Student: How does a nanobody hold a surface where arginines and a lysine stand among leucine, isoleucine, alanine and tryptophan? The positive charges call for acidic or hydrogen-bonding partners, while the greasy patches call for the opposite. The target is a DUF393 domain-containing protein from Actinomycetes, and these are the sequences, numbered straight along each chain, not by an antibody scheme.
Target: MLHNLVDLVFDGQCGFCTRAAYAIKRLDRKARIRLHPAQRPGVHERFSLTEADTQEAAWAFTHDRSAAGAESINLVLDVTFGTRLFTQFYRLPGIRNLQDLAYTWVAQHRYLLRGTTPWCQSHPGDCHLGTQTAHCSL
Starting nanobody: EVKLVESGGGLVQPGGSLRLSCAASGSISSLTATGWYRQTPGKQRDLVADIASDGNIYYGDSVKGRFTISRDNTKNTVYLQMNSLKPEDTAVYYCYGEGKDDPLYWGQGTQVTVSS

Tutor: In the starting model, the nanobody's Asp50 forms salt bridges with the target's Arg34 and Arg46, and its Glu98 forms another with Arg34. Around them, the binder's Tyr37, Arg45 and Leu104 rest against the target's Arg40 and Pro41. Nobody has measured binding here: the structures and the rankings are both computed predictions.

Student: Take T32L/D50E first. Thr32, in CDR1, only grazes the target's Ala31, and Asp50, in CDR2, holds Arg34 and Arg46.

Tutor: This mutant ranks far higher than the start and becomes the best design so far. Leu32 now rests on the target's Ala31 and Arg34, while Glu50 keeps both salt bridges. A larger, greasier side chain probably suits the spot beside Ala31, though the two replacements were made together.

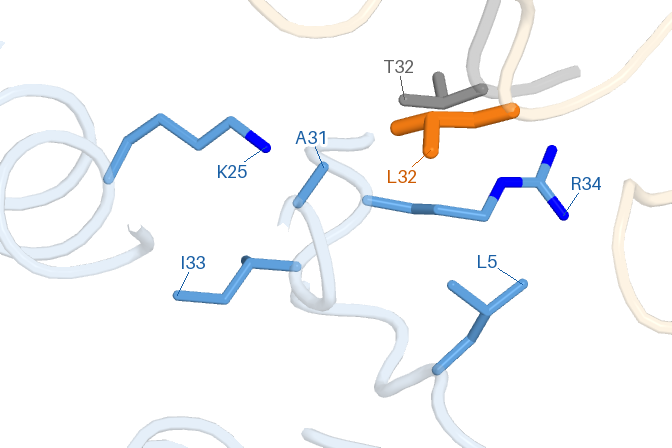
T32L beside the target's Leu5, Lys25, Ala31, Ile33 and Arg34, with the old side chain gray, the new one orange and the target blue. The close-ups each come from a single predicted structure, whose polar contacts are dashed; the text goes by what most predictions agree on, which may be fewer bonds.

Student: Next, E50M/S53D/Y58F, all in CDR2. Glu50 bridges to the target's two arginines, Ser53 lies near Leu5, and Tyr58 covers Arg46.

Tutor: It scores far below the best design so far, which stays in place. The model gives no trustworthy pose, so the new contacts can't be read. Methionine has no charge to offer Arg34 and Arg46, which may explain part of the fall.

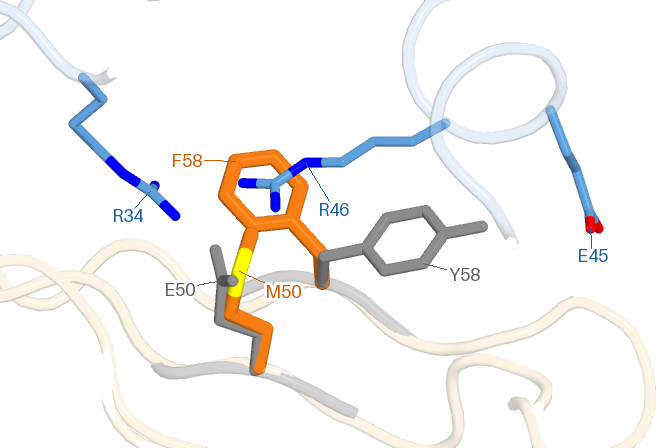
E50M and Y58F laid onto the earlier design's pose, near the target's Arg34, Glu45 and Arg46.

Student: What about L32P/D54S? Leu32 covers the target's Ala31 and Arg34, and Asp54, in CDR2, touches Leu5.

Tutor: That is a poorer predicted binder, so Leu32 and Asp54 remain. The nanobody shifts: Pro32 has no lasting contact and Ser54 only brushes the target's Leu2. Binder Asp102 gains a salt bridge to Lys25, but Lys100 loses its contacts with Lys25 and Ala31. The likely cost is the lost greasy contact at position 32, which the new salt bridge doesn't appear to repay.

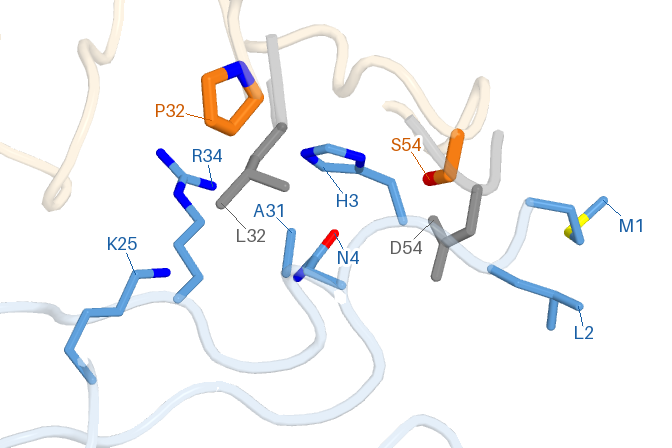
L32P and D54S, with the target's Met1, Leu2, His3, Asn4, Lys25, Ala31 and Arg34.

Student: Now L32Q/A33P/E50D. Ala33 sits next to Leu32 and lies close to the target's Arg34; Glu50 still holds both arginines.

Tutor: The mutant ranks far lower and isn't carried forward. Asp50 keeps both salt bridges, yet the pose moves and neither Gln32 nor Pro33 holds the target. Since the acid still does its work, the trouble more likely lies in CDR1, where polar glutamine replaces a greasy contact. The share due to Pro33 can't be separated.

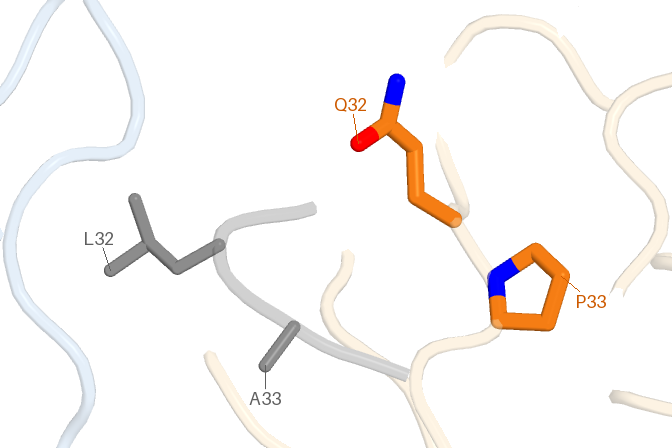
L32Q and A33P, with the old binder laid onto the new pose and no target residue close enough to be drawn.

Student: Consider E50Y/E98Y, which changes both acids that face the target's Arg34. Glu98 is in CDR3.

Tutor: Far poorer as a predicted binder, it leaves the best design so far unchanged. Again no reliable pose emerges. Two negative charges vanish opposite arginines, a plausible cause, but the pair doesn't show which loss matters more.

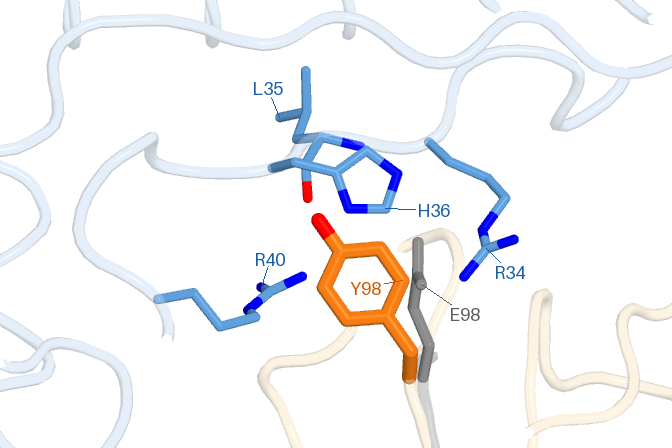
E98Y laid onto the earlier design's pose, near the target's Arg34, Leu35, His36 and Arg40.

Student: And a milder version, E50D/E98Q, at the same two positions?

Tutor: It ranks level with the best design so far, which is kept. Asp50 holds Arg34 and Arg46 as Glu50 did. Gln98 gives up its salt bridge but hydrogen-bonds to Arg34 and to the backbone of the target's Leu35. Those polar contacts may make up for the missing charge.

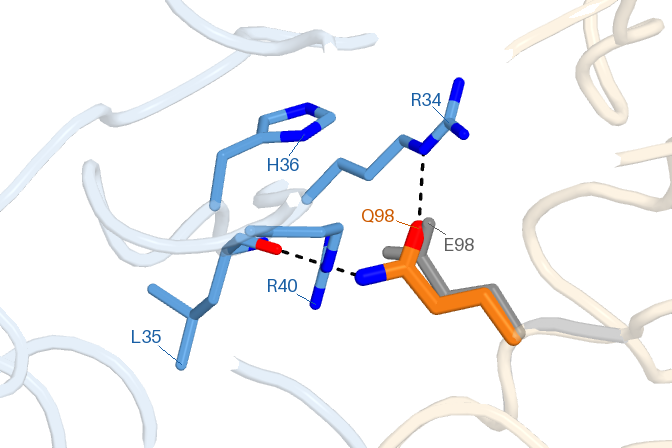
E98Q near the target's Arg34, Leu35, His36 and Arg40.

Student: Then A52D/Y58F/L104Q. Ala52 lies near the target's Leu5 and Arg34, Tyr58 covers Arg46, and Leu104, in CDR3, rests on Arg40.

Tutor: This one scores below the best design so far and is dropped. Asp52 reaches Leu5, and Phe58 still covers Arg46 and adds Glu45, but Gln104 hardly meets Arg40. Losing the leucine's contact is a reasonable suspect, though no replacement is tested alone.

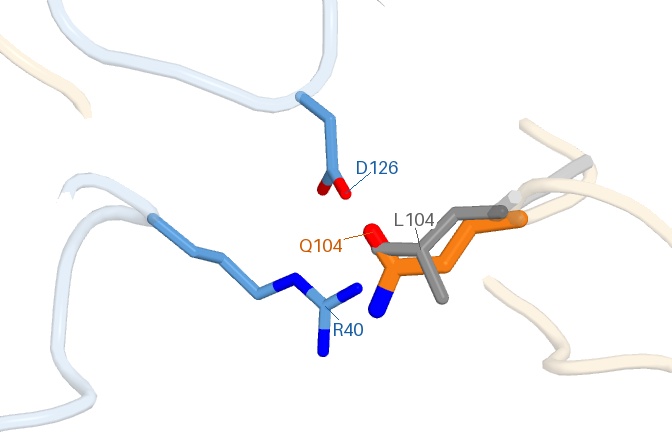
L104Q beside the target's Arg40 and Asp126.

Student: D54E/Y58F looks conservative: one acid for another beside Leu5, and one aromatic ring for another over Arg46.

Tutor: Even so, it ranks lower, and the best design so far stands. Glu54 still touches Leu5 and Phe58 still covers Arg46, while binder Asp102 comes up against the target's Trp119. The listed contacts don't explain the drop.

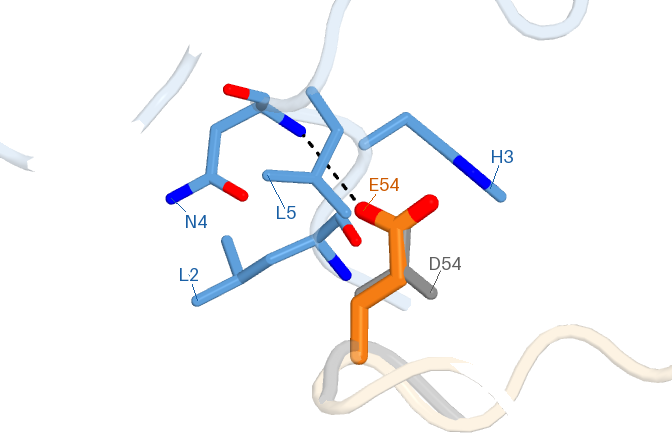
D54E near the target's Leu2, His3, Asn4 and Leu5.

Student: What does E50D/D102S do? Glu50 makes its two salt bridges, while Asp102, in CDR3, has no lasting contact.

Tutor: It is a better predicted binder and becomes the best design so far, now with Asp50 and Ser102. Asp50 keeps both bridges, and Ser102 settles against the target's Leu35. Asp54 also gains a side-chain hydrogen bond to the backbone of Leu5, while Pro103 loses touch with His123. A small, uncharged residue may fit better beside Leu35 than an acid, but credit belongs to the pair.

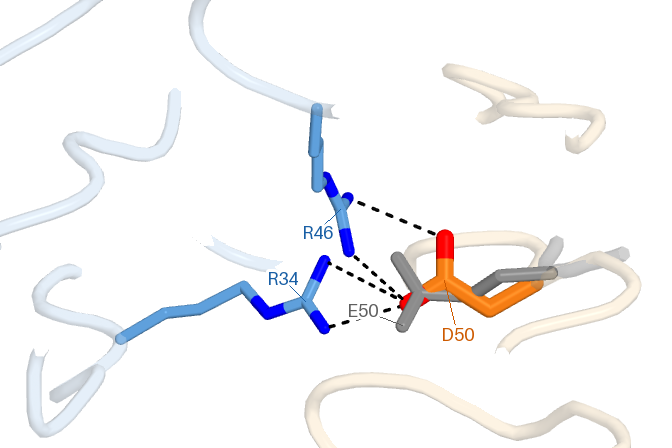
E50D facing the target's Arg34 and Arg46.

Student: Now three in CDR3: E98Q/K100L/P103V. Glu98 bridges to Arg34, Lys100 bonds through its backbone to the target's Lys25 and rests on Ala31, and Pro103 has no steady partner.

Tutor: There is no real change in rank, so the best design so far is retained. Gln98 hydrogen-bonds to Arg34 and to the backbone of Leu35, and Val103 reaches Trp119 and His123. Leu100 keeps the backbone bond but leaves Ala31, and binder Asp61 now sits near the target's Glu45, acid against acid. Gains and losses may simply offset each other.

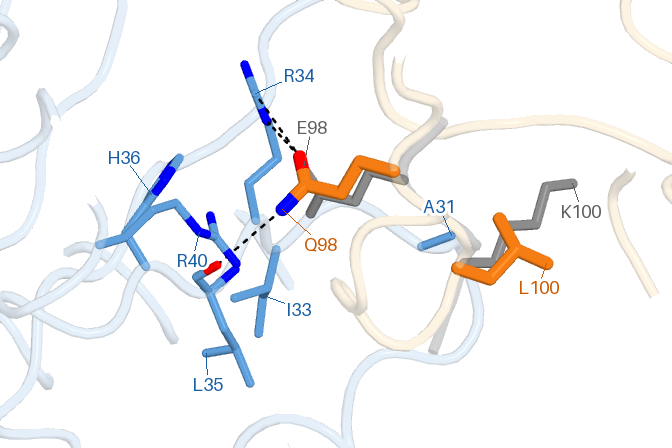
E98Q and K100L near the target's Ala31, Ile33, Arg34, Leu35, His36 and Arg40.

Student: L32H/A33G/K100L returns to CDR1. Leu32 covers Ala31 and Arg34, Ala33 lies close to Arg34, and Lys100 is as before.

Tutor: Its rank is about equal, and it isn't adopted. His32 still covers Ala31 and Arg34, and its side chain hydrogen-bonds to the backbone of Ala31 and Ile33. Leu100 keeps both of the lysine's contacts, and binder Leu47 and Asp50 now touch Arg46. Histidine's ring can apparently stand in for leucine by combining surface contact with polar bonds.

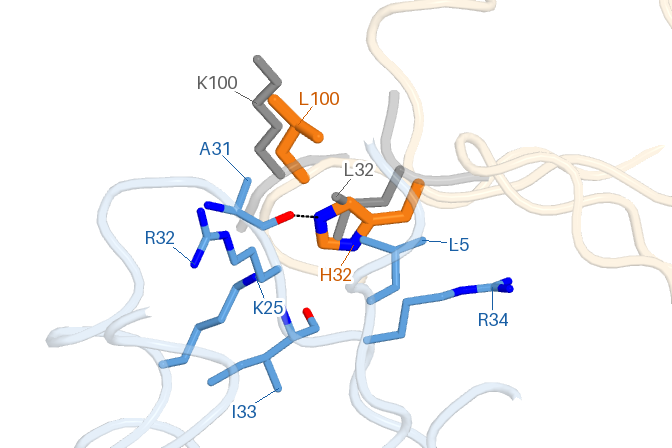
L32H and K100L with the target's Leu5, Lys25, Ala31, Arg32, Ile33 and Arg34.

Student: And L32N/D101G? Asp101, in CDR3, lies near the target's Lys25.

Tutor: The mutant falls far below the best design so far, which is unchanged. No dependable pose comes out, so its contacts are unknown. Asparagine is short and polar where leucine offered a greasy surface, and that may contribute; so may the loss of Asp101's charge near Lys25.

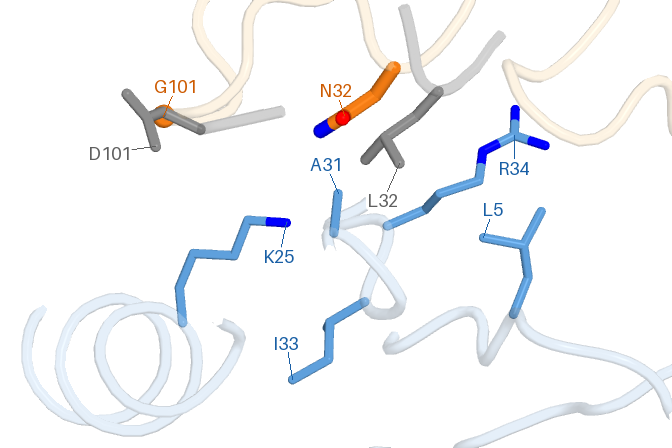
L32N and D101G near the target's Leu5, Lys25, Ala31, Ile33 and Arg34.

Student: A33G/E98Q/P103V keeps Lys100 this time. Ala33 lies near Arg34, Glu98 bridges to it, and Pro103 is idle.

Tutor: This scores above its parent and is the best design so far, carrying Gly33, Gln98 and Val103 onward. Gln98 bonds to Arg34 and the backbone of Leu35, Val103 meets Trp119 and His123, and Leu47 and Asp50 now touch Arg46. Ser102 adds a backbone hydrogen bond to Arg40. Greasy valine plausibly suits Trp119, but the gain belongs to the three together.

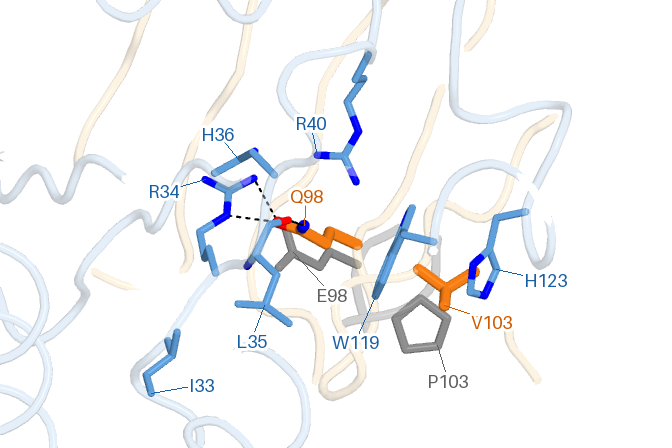
E98Q and P103V with the target's Ile33, Arg34, Leu35, His36, Arg40, Trp119 and His123.

Student: Try L32Y/N56R/Y58F. Leu32 covers Ala31 and Arg34, Asn56, in CDR2, lies near His3 and His63, and Tyr58 covers Arg46.

Tutor: It ranks lower, despite many new contacts, and is set aside. Tyr32 touches Leu5, Ala31, Ile33 and Arg34 and adds hydrogen bonds, and Arg56 bridges to the target's Asp7. But Arg56 also sits near Arg34, and two positive charges repel, a possible cost. Asp54's bond to Leu5 and Lys100's to Lys25 disappear as well.

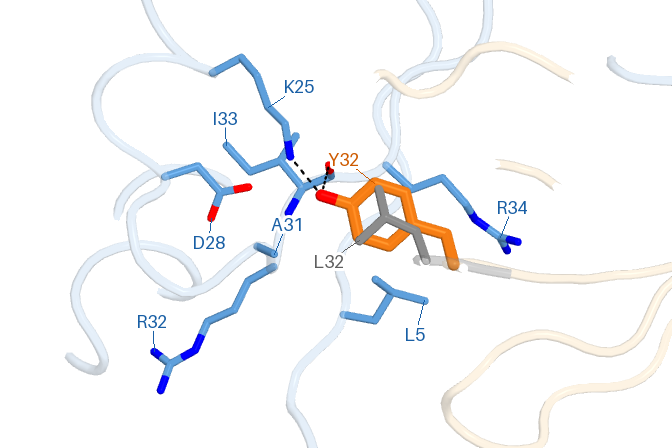
L32Y near the target's Leu5, Lys25, Asp28, Ala31, Arg32, Ile33 and Arg34.

Student: Finally, D54V/Y58N. Asp54 touches His3 and Leu5, and its side chain hydrogen-bonds to the backbone of Asn4 and Leu5. Tyr58 covers Arg46.

Tutor: That is a far poorer predicted binder, so the best design so far holds. Val54 keeps only Leu5, Asn58 hardly meets Arg46, and binder Gln44 loses Pro41. Valine's side chain can't form the hydrogen bonds that aspartate made, which probably hurts, as may the lost aromatic ring.

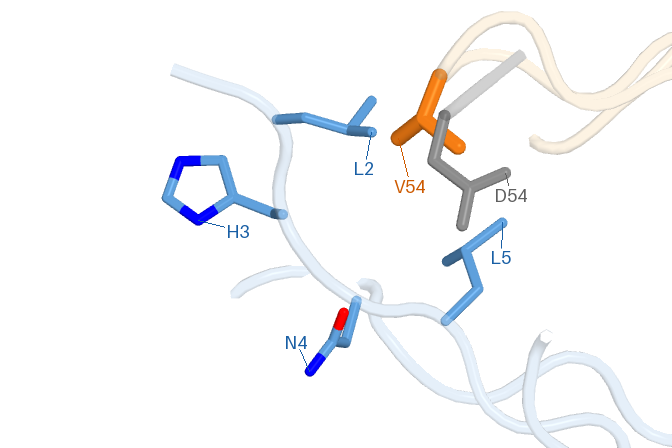
D54V near the target's Leu2, His3, Asn4 and Leu5.

Student: So which design finishes on top?

Tutor: The A33G/E98Q/P103V mutant, predicted to rank far above the start. Compared with the start it carries T32L, A33G, E98Q, D102S and P103V; position 50 is aspartate again.
Final nanobody: EVKLVESGGGLVQPGGSLRLSCAASGSISSLLGTGWYRQTPGKQRDLVADIASDGNIYYGDSVKGRFTISRDNTKNTVYLQMNSLKPEDTAVYYCYGQGKDSVLYWGQGTQVTVSS

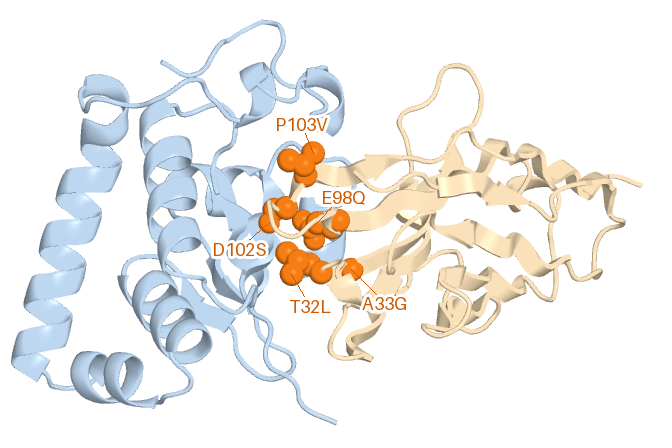
The whole final complex, target pale blue and binder pale orange, with the side chains that differ from the start as orange spheres.

Student: What does this target want from a binder?

Tutor: The predictions favor an acid at position 50, facing Arg34 and Arg46. Aspartate and glutamate both serve, while the mutants with methionine or tyrosine there fall far. Position 98 accepts glutamate or glutamine, either of which can engage Arg34; tyrosine appears only in a failing pair.

At position 32, favor leucine against Ala31 and Arg34. Histidine holds level in its one trial, whereas proline, glutamine, asparagine and tyrosine all appear in lower-ranked mutants. Keep Asp54 for the Leu5 stretch, since serine, glutamate and valine each come with a drop, and keep Tyr58 over Arg46, since no mutant that changes it ranks higher. Both lessons are tentative, because other replacements were always present.

In CDR3, Ser102 beside Leu35 and Val103 beside Trp119 and His123 belong to the winning combinations, and Leu104 on Arg40 looks worth keeping. Lysine or leucine at position 100 makes little visible difference. Avoid removing the acid that faces the arginines, bringing a new positive charge near Arg34, or trading Leu32 for a residue that loses its hold on Ala31.